The target is the CbiT subunit of an archaeal precorrin-6Y C5,15-methyltransferase (decarboxylating).

Target sequence: MPQVTFQKIQLWWYGVNRCFGIADNEFIRGKVPMTKEEVRAIILHRLRLNRNSIVADIGAGTGSLSIEAALLASEGRVYAVEKSSEAIGILKANIDKFGADNIEVIHGEAPEALESLPRLDRVIVGGSSGKIEDIINGAKEKLRPGGRIVVSLITLENLCTAFKVLEGSFESEVSEIIVAKAEKLGKYKSLRARNPVFIVSGEIQ

Starting nanobody, numbered sequentially along the chain: EVQLVESGGGLVQTGDSLRLSCAASGSISDDNAVAWFRQAPGKQRELVARVGTNGRTEYADFAKVRFTISRDTAKQTVYLQMSSLRPEDTAVYYCAVFPSGKAYWGQGTQVTVSS

Computed backbone of the complex, before any changes:
């Protein structure tokens, strides 16, 4: 007898056929903040994922970055670290929806929650944690030589902290990403800018 | 507070097998990762084997063929089956459990492998 339901088969076919470019509205979101698709694409590009990459997504939220990374690194693993119980529920629902069975959910707070992880190839850091320096230092200890980190930030204070912490151990770069989207204004369209996002990325030496 | 007690260590010969056990005080569940680490004299503590929250196992390169981690949530026990032991496996072996990702360690059990 088949052990796989019809819906589970469809989820596997979805994952096999599309590994990048999931639209924002395809994710289950609720009230959980989510990295928007334009910024998500840049973060995933900066990771330089290999098919077998071992990735940690710190502050996974809805799981949008975890899921797209897991589909791209289909022979690897993603550790999605998230402290919020509400976000964990949505994260798990999205994992099931997209059939990303190479994601392990870690319900806990970084940097302490990183202790259970194996060595990593790639680290994504997001969210609004006041522990950015400690999180980056924990990631340094877990990254293999030649590993990469990508940090997304919205405040100048966190940008300055992240840049300074990375400068000592990483060959790094900083970008500011500004996205404006067209929206209807009556019978016309106008552009509406979103808040800027800073991306600090680097390769550990 | 999580309490872990390892057992099953001892002095064995090259090529022997051992099974390590780790009794826990109620923190072993499908939602928590569990692991074995080891520390040889003068060396850093290193991962031996891990069972993740998704039930997948991971092994250090030296352990992939020779060692097997398992857990029994009903008995609140983590096991490490070790085979084809070599002198290089001599170390203190530590059980660890990661409720909410935070590590809790046992006191360790000594494994000594003689030639």
């Amino acid at each position: 007898m088949p052990q796989v339901t019809f819906q589970k088969i469809q989820l596997w076919w979805y994952g096999v056929n599309r590994c990048f470019g999931i639209a924002d509205n395809e994710f289950i979101r609720g009230k959980v903040p989510m990295t928007k698709e334009e910024v998500r694409a840049i973060i995933l590009h900066r990771l330089r994922l290999n098919r077998n990459s071992i990735v940690a997504d710190i502050g996974a939220g809805t799981g949008s970055l975890s899921i797209e990374a897991a589909l791209l690194a289909s022979e690897g693993r993603v550790y999605a670290v998230e402290k919020s119980s509400e976000a964990i529920g949505i994260l798990k629902a999205n994992i099931d929806k997209f059939g990303a069975d190479n994601i392990e959910v870690i319900h806990g707070e970084a940097p302490e929650a990183l202790e259970s992880l194996p060595r990593l190839d790639r680290v994504i850091v997001g969210g609004s944690s006041g522990k950015i320096e400690d999180i980056i230092n924990g990631a340094k200890e877990k990254l293999r030589p030649g590993g990469r980190i990508v940090v997304s930030l919205i405040t100048l204070e966190n940008l300055c902290t992240a840049f300074k912490v990375l400068e000592g151990s990483f060959e790094s770069e900083v970008s500011e990403i500004i996205v404006a989207k067209a929206e209807k204004l009556g019978k016309y369209k106008s552009l509406r800018a979103r808040n800027p996002v800073f991306i600090v990325s680097g390769e550990i030496q | 507070e999580v309490q872990l007690v390892e057992s099953g260590g001892g002095l064995v010969q090259t090529g022997d097998s051992l099974r390590l056990s780790c009794a826990a005080s109620g923190s072993i569940s499908d939602d928590n990762a569990v692991a074995w680490f080891r520390q040889a004299p003068g060396k850093q503590r290193e991962l031996v084997a891990r069972v993740g929250t998704n039930g997948r196992t991971e092994y250090a390169d030296f352990a992939k063929v020779r060692f097997t981690i398992s857990r029994d949530t009903a008995k609140q026990t983590v096991y490490l089956q070790m085979s084809s032991l070599r002198p290089e496996d001599t170390a203190v072996y530590y059980c660890a459990v990661f409720p909410s990702g935070k590590a809790y360690w046992g006191q360790g059990t000594q494994v000594t492998v003689s030639s």

All structures and outcomes here are computed predictions, and none has been tested by experiment.

Problem: Is the G101P variant, altered in the binder's CDR3, predicted to bind more strongly than the starting design?

Solution: No, far more weakly. The glycine lies lightly against target residues including I106, A113 and S116, and with proline the model finds no reliable pose. Proline stiffens the backbone and lacks an amide hydrogen, which may not suit a loop so near the target.

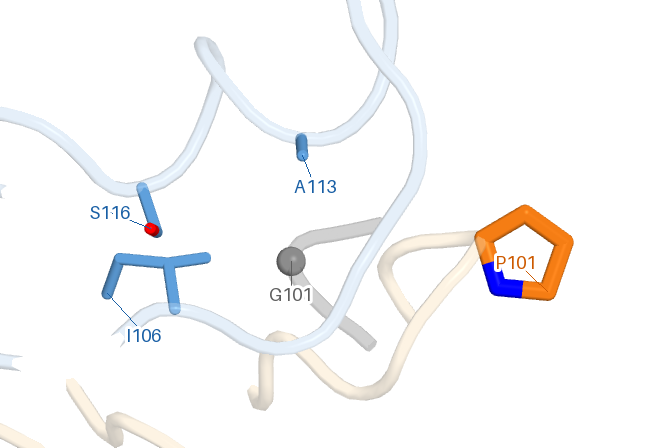
G101P on the earlier pose near target I106, A113 and S116, with the old residue gray, the new orange and the target blue. These views use one predicted model apiece and draw its polar contacts as dashes; the text follows the consensus of the predictions, so the two can differ.

Problem: Is T53S/K102Q, in CDR2 and CDR3, likely to make the binder stickier?

Solution: No, likely much less sticky. Binder T53 rests on target E104 and hydrogen-bonds to it and to the V105 backbone, while binder K102 grazes target E112 and E115. The variant has no dependable pose. Losing either threonine's methyl or lysine's charge near those acids could be responsible.

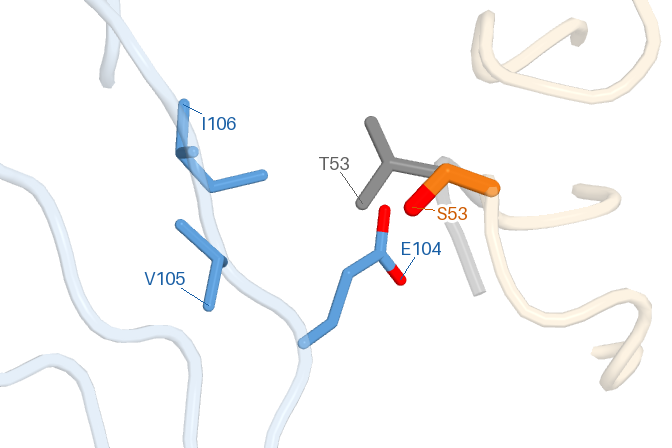
T53S beside target E104, V105 and I106.

Problem: If T53E/G101D were the only difference from the incumbent, still the starting design, would predicted binding remain the same?

Solution: No, it would decrease, leaving the pose uncertain. One new acid replaces a hydrogen-bond partner of target E104, and the other lands near target E112 and E115. Repulsion is plausible at either site.

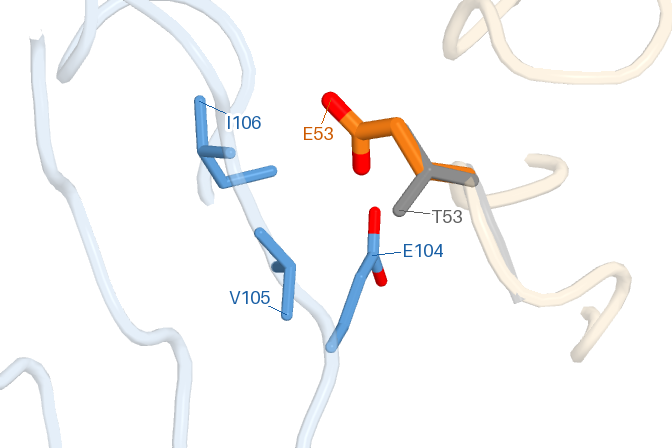
T53E on the earlier pose, with target E104, V105 and I106.

Problem: Comment on whether S100A, in CDR3, favours or disfavours predicted binding.

Solution: It disfavours binding. The serine only brushes target H107, G108, E109 and A113, yet alanine gives no convincing pose. Such light contacts do not explain the loss, though the hydroxyl may help shape the loop.

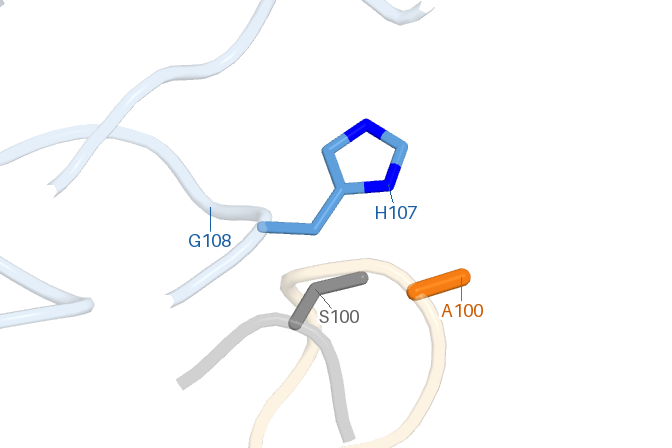
S100A near target H107 and G108.

Problem: Is the CDR2 variant R56H/E58D predicted to be a stronger binder than the incumbent?

Solution: Yes, stronger, and it becomes the incumbent. Binder R56 forms a salt bridge with target D101 but presses against the like charge of target R77. Histidine gives up the bridge and hydrogen-bonds to R77, still lying against it. The shorter D58 loses glutamate's salt bridge to R77, keeps the hydrogen bond to target Y79 and meets target P118, although it sits near the negative E104.

Elsewhere, binder D61 pairs with target R144, binder G101 forms a backbone hydrogen bond with target H107, and binder W105 takes over from F98 and A103 against target E115. Relieved repulsion may let the nanobody settle differently, but this round cannot credit either replacement alone.

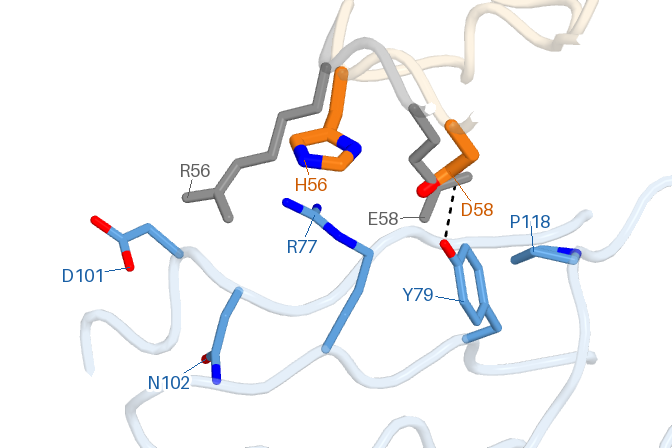
R56H/E58D among target R77, Y79, D101, N102 and P118.

Problem: Is D58N likely to make the new incumbent stickier?

Solution: No, likely far less sticky. Asparagine is similar in size, could in principle still bond to target Y79, and removes the like charge near target E104, yet no clear pose emerges. The negative charge seems useful, perhaps because target R77 is nearby.

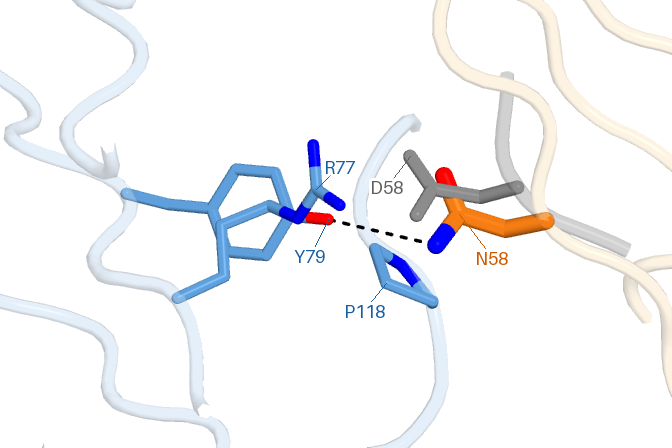
D58N with target R77, Y79 and P118.

Problem: If G52Y/F98N, in CDR2 and CDR3, were the only difference from the incumbent, would predicted binding remain the same?

Solution: No, it would drop sharply. Binder G52 just reaches target E104, and binder F98 lies against target S116. The variant cannot be placed with confidence. Tyrosine may crowd the interface, or asparagine may fail to fill the space the phenyl ring leaves.

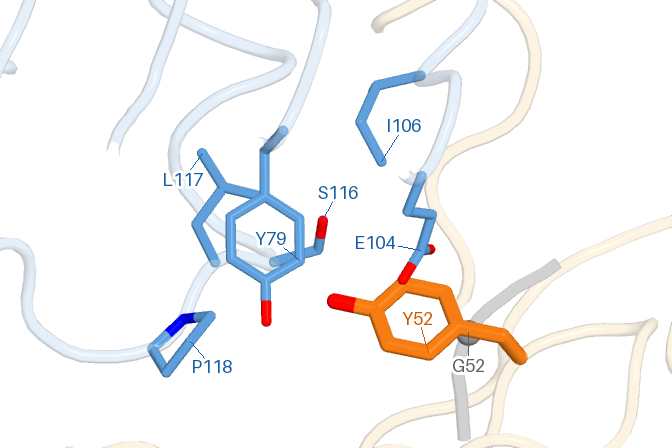
G52Y on the earlier pose, near target Y79, E104, I106 and S116.

Problem: Comment on whether N54I/A103L, in CDR2 and CDR3, favours or disfavours predicted binding.

Solution: It strongly disfavours binding, and the pose becomes unreliable. Binder N54 skims target R77, I103 and E104, and binder A103 skims target E115. Greasy side chains may suit these largely charged surroundings poorly, but such faint contacts settle little.

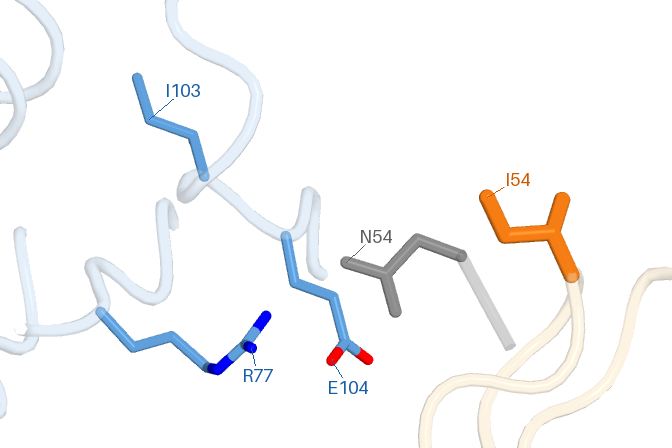
N54I on the earlier pose, beside target R77, I103 and E104.

Problem: Is the CDR2 variant G52K/H56E predicted to bind more strongly than the incumbent?

Solution: No, much more weakly. The charges look complementary, with lysine near target E104 and glutamate near target R77, but no trustworthy pose results. Position 52 may lack room for a long side chain, or histidine's packing and hydrogen bond with R77 may be missed.

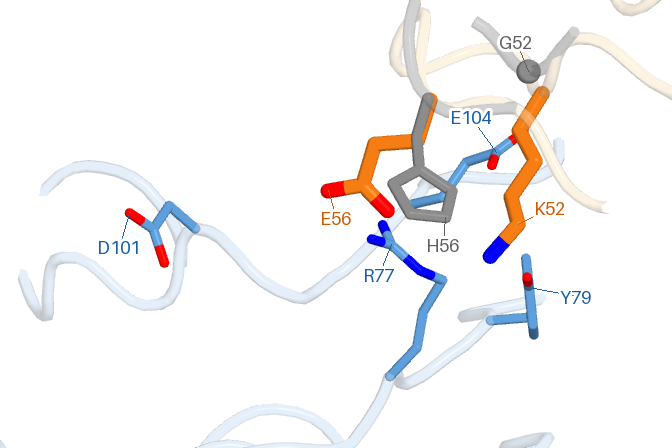
G52K/H56E on the earlier pose, with target R77, Y79, D101 and E104.

Problem: Is T53L, in CDR2, likely to make the binder stickier?

Solution: No, likely much less sticky. In this incumbent, T53 holds target E104 through a backbone hydrogen bond. Leucine has the same backbone atoms but yields no settled pose, so threonine's compact shape or hydroxyl probably helps position them.

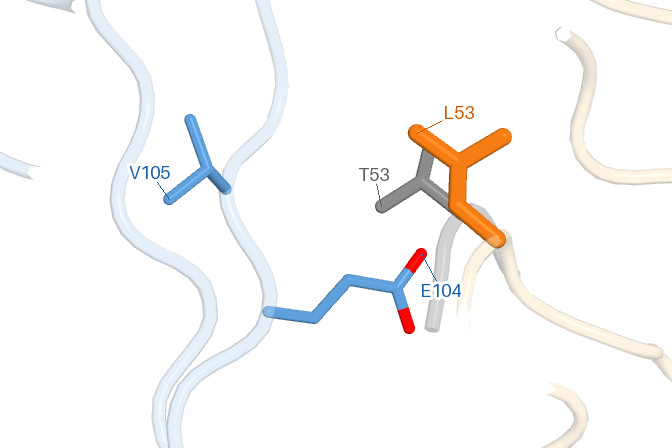
T53L next to target E104 and V105.

Problem: If A33V, in CDR1, were the only difference from the incumbent, would predicted binding remain the same?

Solution: No, it would increase, so A33V joins R56H/E58D in the incumbent. Alanine makes no consistent contact, whereas valine lightly touches target E104, I106 and S116. Binder R50 also comes to rest on target P118. The added methyl groups probably fill a small gap and may steady neighbouring side chains.

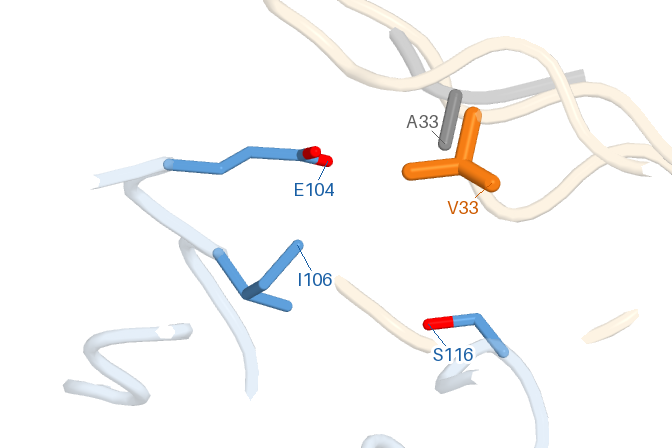
A33V near target E104, I106 and S116.

Problem: Comment on whether D58A, in CDR2, favours or disfavours predicted binding.

Solution: It heavily disfavours binding, with no credible pose. Alanine cannot hydrogen-bond to target Y79 and offers less surface to target P118. Together with D58N, this suggests that the carboxylate is worth its proximity to target E104.

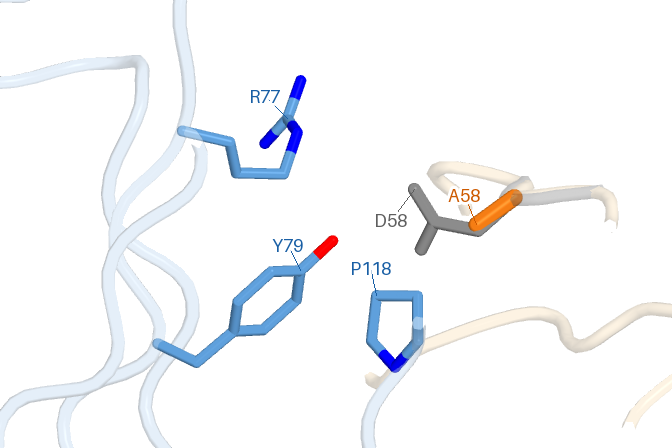
D58A on the earlier pose, with target R77, Y79 and P118.

Problem: Is the CDR2 variant R50V predicted to be a stronger binder than the incumbent?

Solution: No, far weaker. The arginine forms a salt bridge with target E104, hydrogen-bonds to the S116 backbone and lies on P118. Short, nonpolar valine can supply neither polar interaction, which probably explains why the model no longer places it reliably.

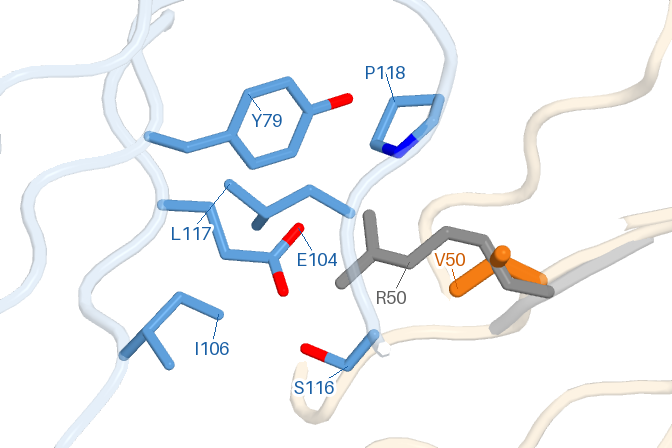
R50V on the earlier pose, facing target E104, S116 and P118.

Problem: Is G101M/A103S, in CDR3, likely to make the binder stickier?

Solution: No, binding is likely about unchanged, and the incumbent stays. Methionine keeps the backbone hydrogen bond to target H107 and lies along target K83, H107 and G108, while binder S100 gains packing and a hydrogen bond with H107. Binder S103 loses alanine's faint touch on target E115. The extra contacts bring no net gain, but position 101 apparently can take a flexible side chain.

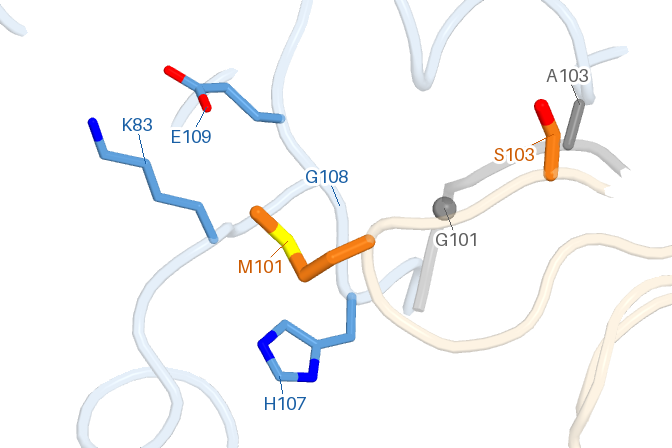
G101M/A103S, with the old binder on the new pose, near target K83, H107, G108 and E109.

Problem: If T53L were the only difference from the incumbent, which now carries V33, would predicted binding remain the same?

Solution: No, it would fall steeply. Here T53 packs against target E104, bonds to it through its backbone and also hydrogen-bonds to the target V105 backbone. Leucine again leaves the pose undefined, consistent with a need for a small polar residue against this strand.

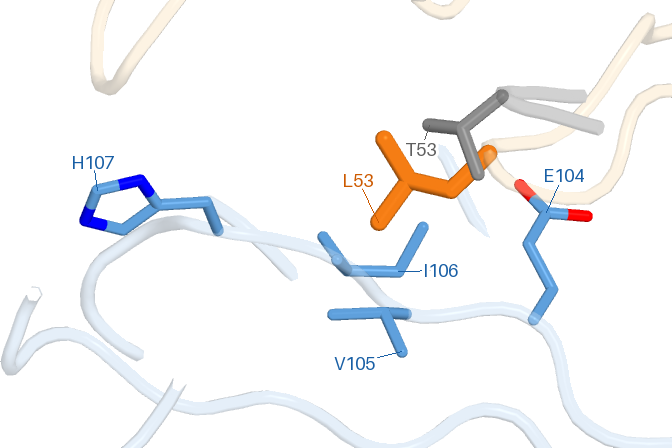
T53L on the earlier pose, along target E104, V105, I106 and H107.

Problem: Comment on whether R50H, in CDR2, favours or disfavours predicted binding.

Solution: It greatly disfavours binding, and no firm pose is found. Histidine is polar but shorter than arginine and mostly uncharged, so it probably cannot link target E104 and the S116 backbone. As with valine, reach and charge both seem to be missing.

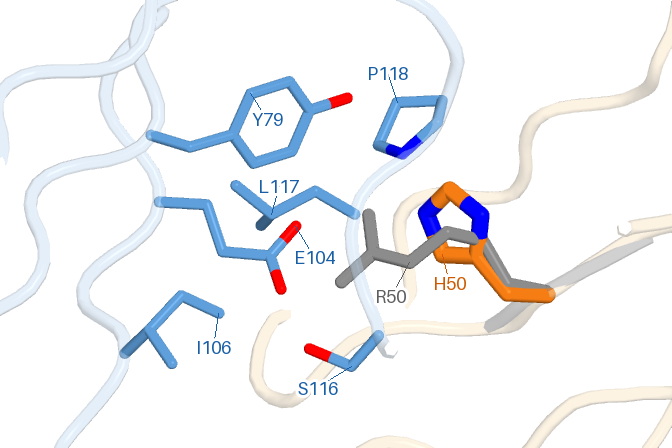
R50H on the earlier pose, facing target E104, S116 and P118.

Problem: Is the CDR2 variant T53I/H56Y predicted to bind more strongly than the incumbent?

Solution: No, far more weakly, although it does find a pose. Isoleucine keeps the backbone hydrogen bond and packing with target E104 but loses the bond to the V105 backbone. Tyrosine rests on target R77 much as histidine does. The missing hydroxyl at 53 is a reasonable suspect, though tyrosine's bulk could contribute.

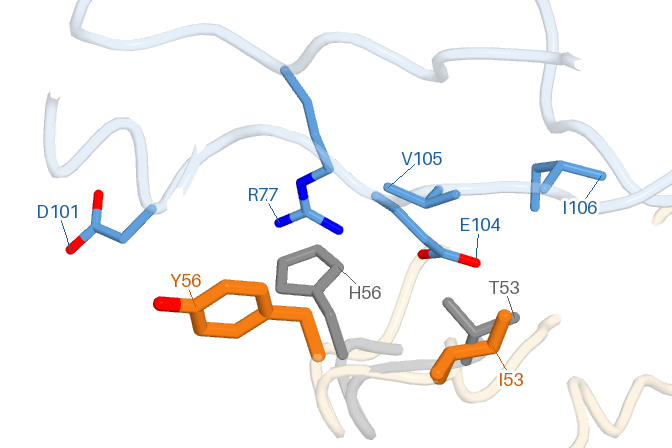
T53I/H56Y with target R77, D101, E104, V105 and I106.

Problem: Is V33M/G101I, in CDR1 and CDR3, likely to make the binder stickier?

Solution: No, likely much less sticky. Methionine presses on target S116 in place of valine's light contacts. Isoleucine meets target G108 but loses the backbone hydrogen bond to H107. Binder R50 also leaves target P118, and binder T53 releases the V105 backbone. Either bulkier residue may push the binder out of register.

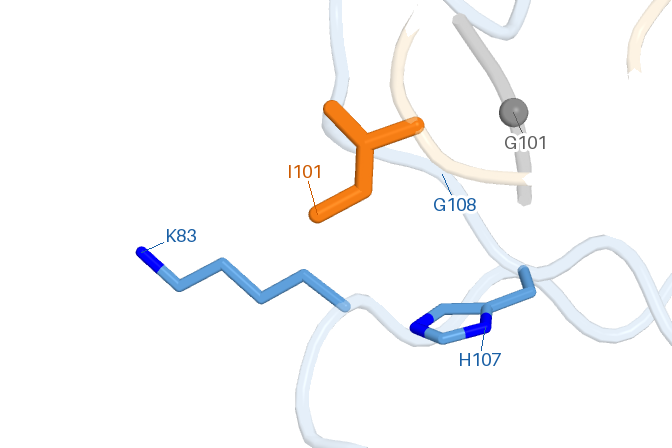
G101I, with the old binder on the new pose, near target K83, H107 and G108.

The best design overall is A33V/R56H/E58D. It is predicted to bind far better than the starting nanobody, with moderate confidence in its interface.

Final sequence: EVQLVESGGGLVQTGDSLRLSCAASGSISDDNVVAWFRQAPGKQRELVARVGTNGHTDYADFAKVRFTISRDTAKQTVYLQMSSLRPEDTAVYYCAVFPSGKAYWGQGTQVTVSS

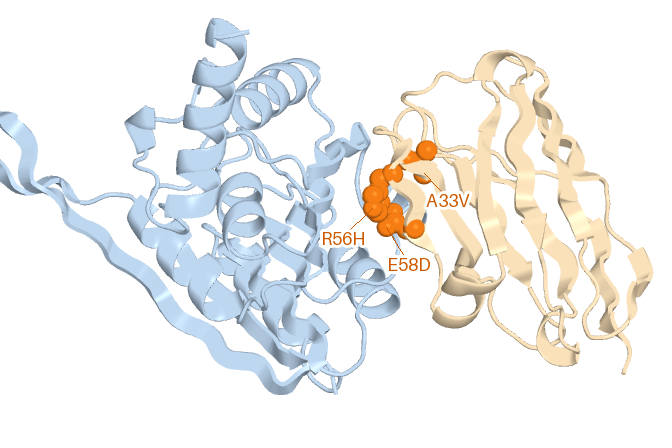
The final complex, with the target pale blue, the binder pale orange and the changed side chains as orange spheres.

The predictions favour a binder that grips the target strand around E104. That means a long, positive arginine at binder position 50 to link target E104 and S116, and threonine at 53 to hydrogen-bond with target E104 and V105. Position 58 needs an acid facing target Y79, and histidine at 56 suits target R77 when paired with D58. Valine at 33 adds modest bulk, while CDR3 does well with serine at 100 and a residue at 101 that preserves the backbone bond to target H107.

Around this core, binder F98 covers target E115 and S116. The framework contributes too: binder F37, R45 and W105 meet target E115, L47 lies on target P118, and D61 pairs with target R144.

The predictions argue against shortening R50, neutralising D58, or placing leucine at 53 or proline at 101. Large residues at 52 and added acids near the target's glutamates also look unpromising, though these appear only in paired replacements.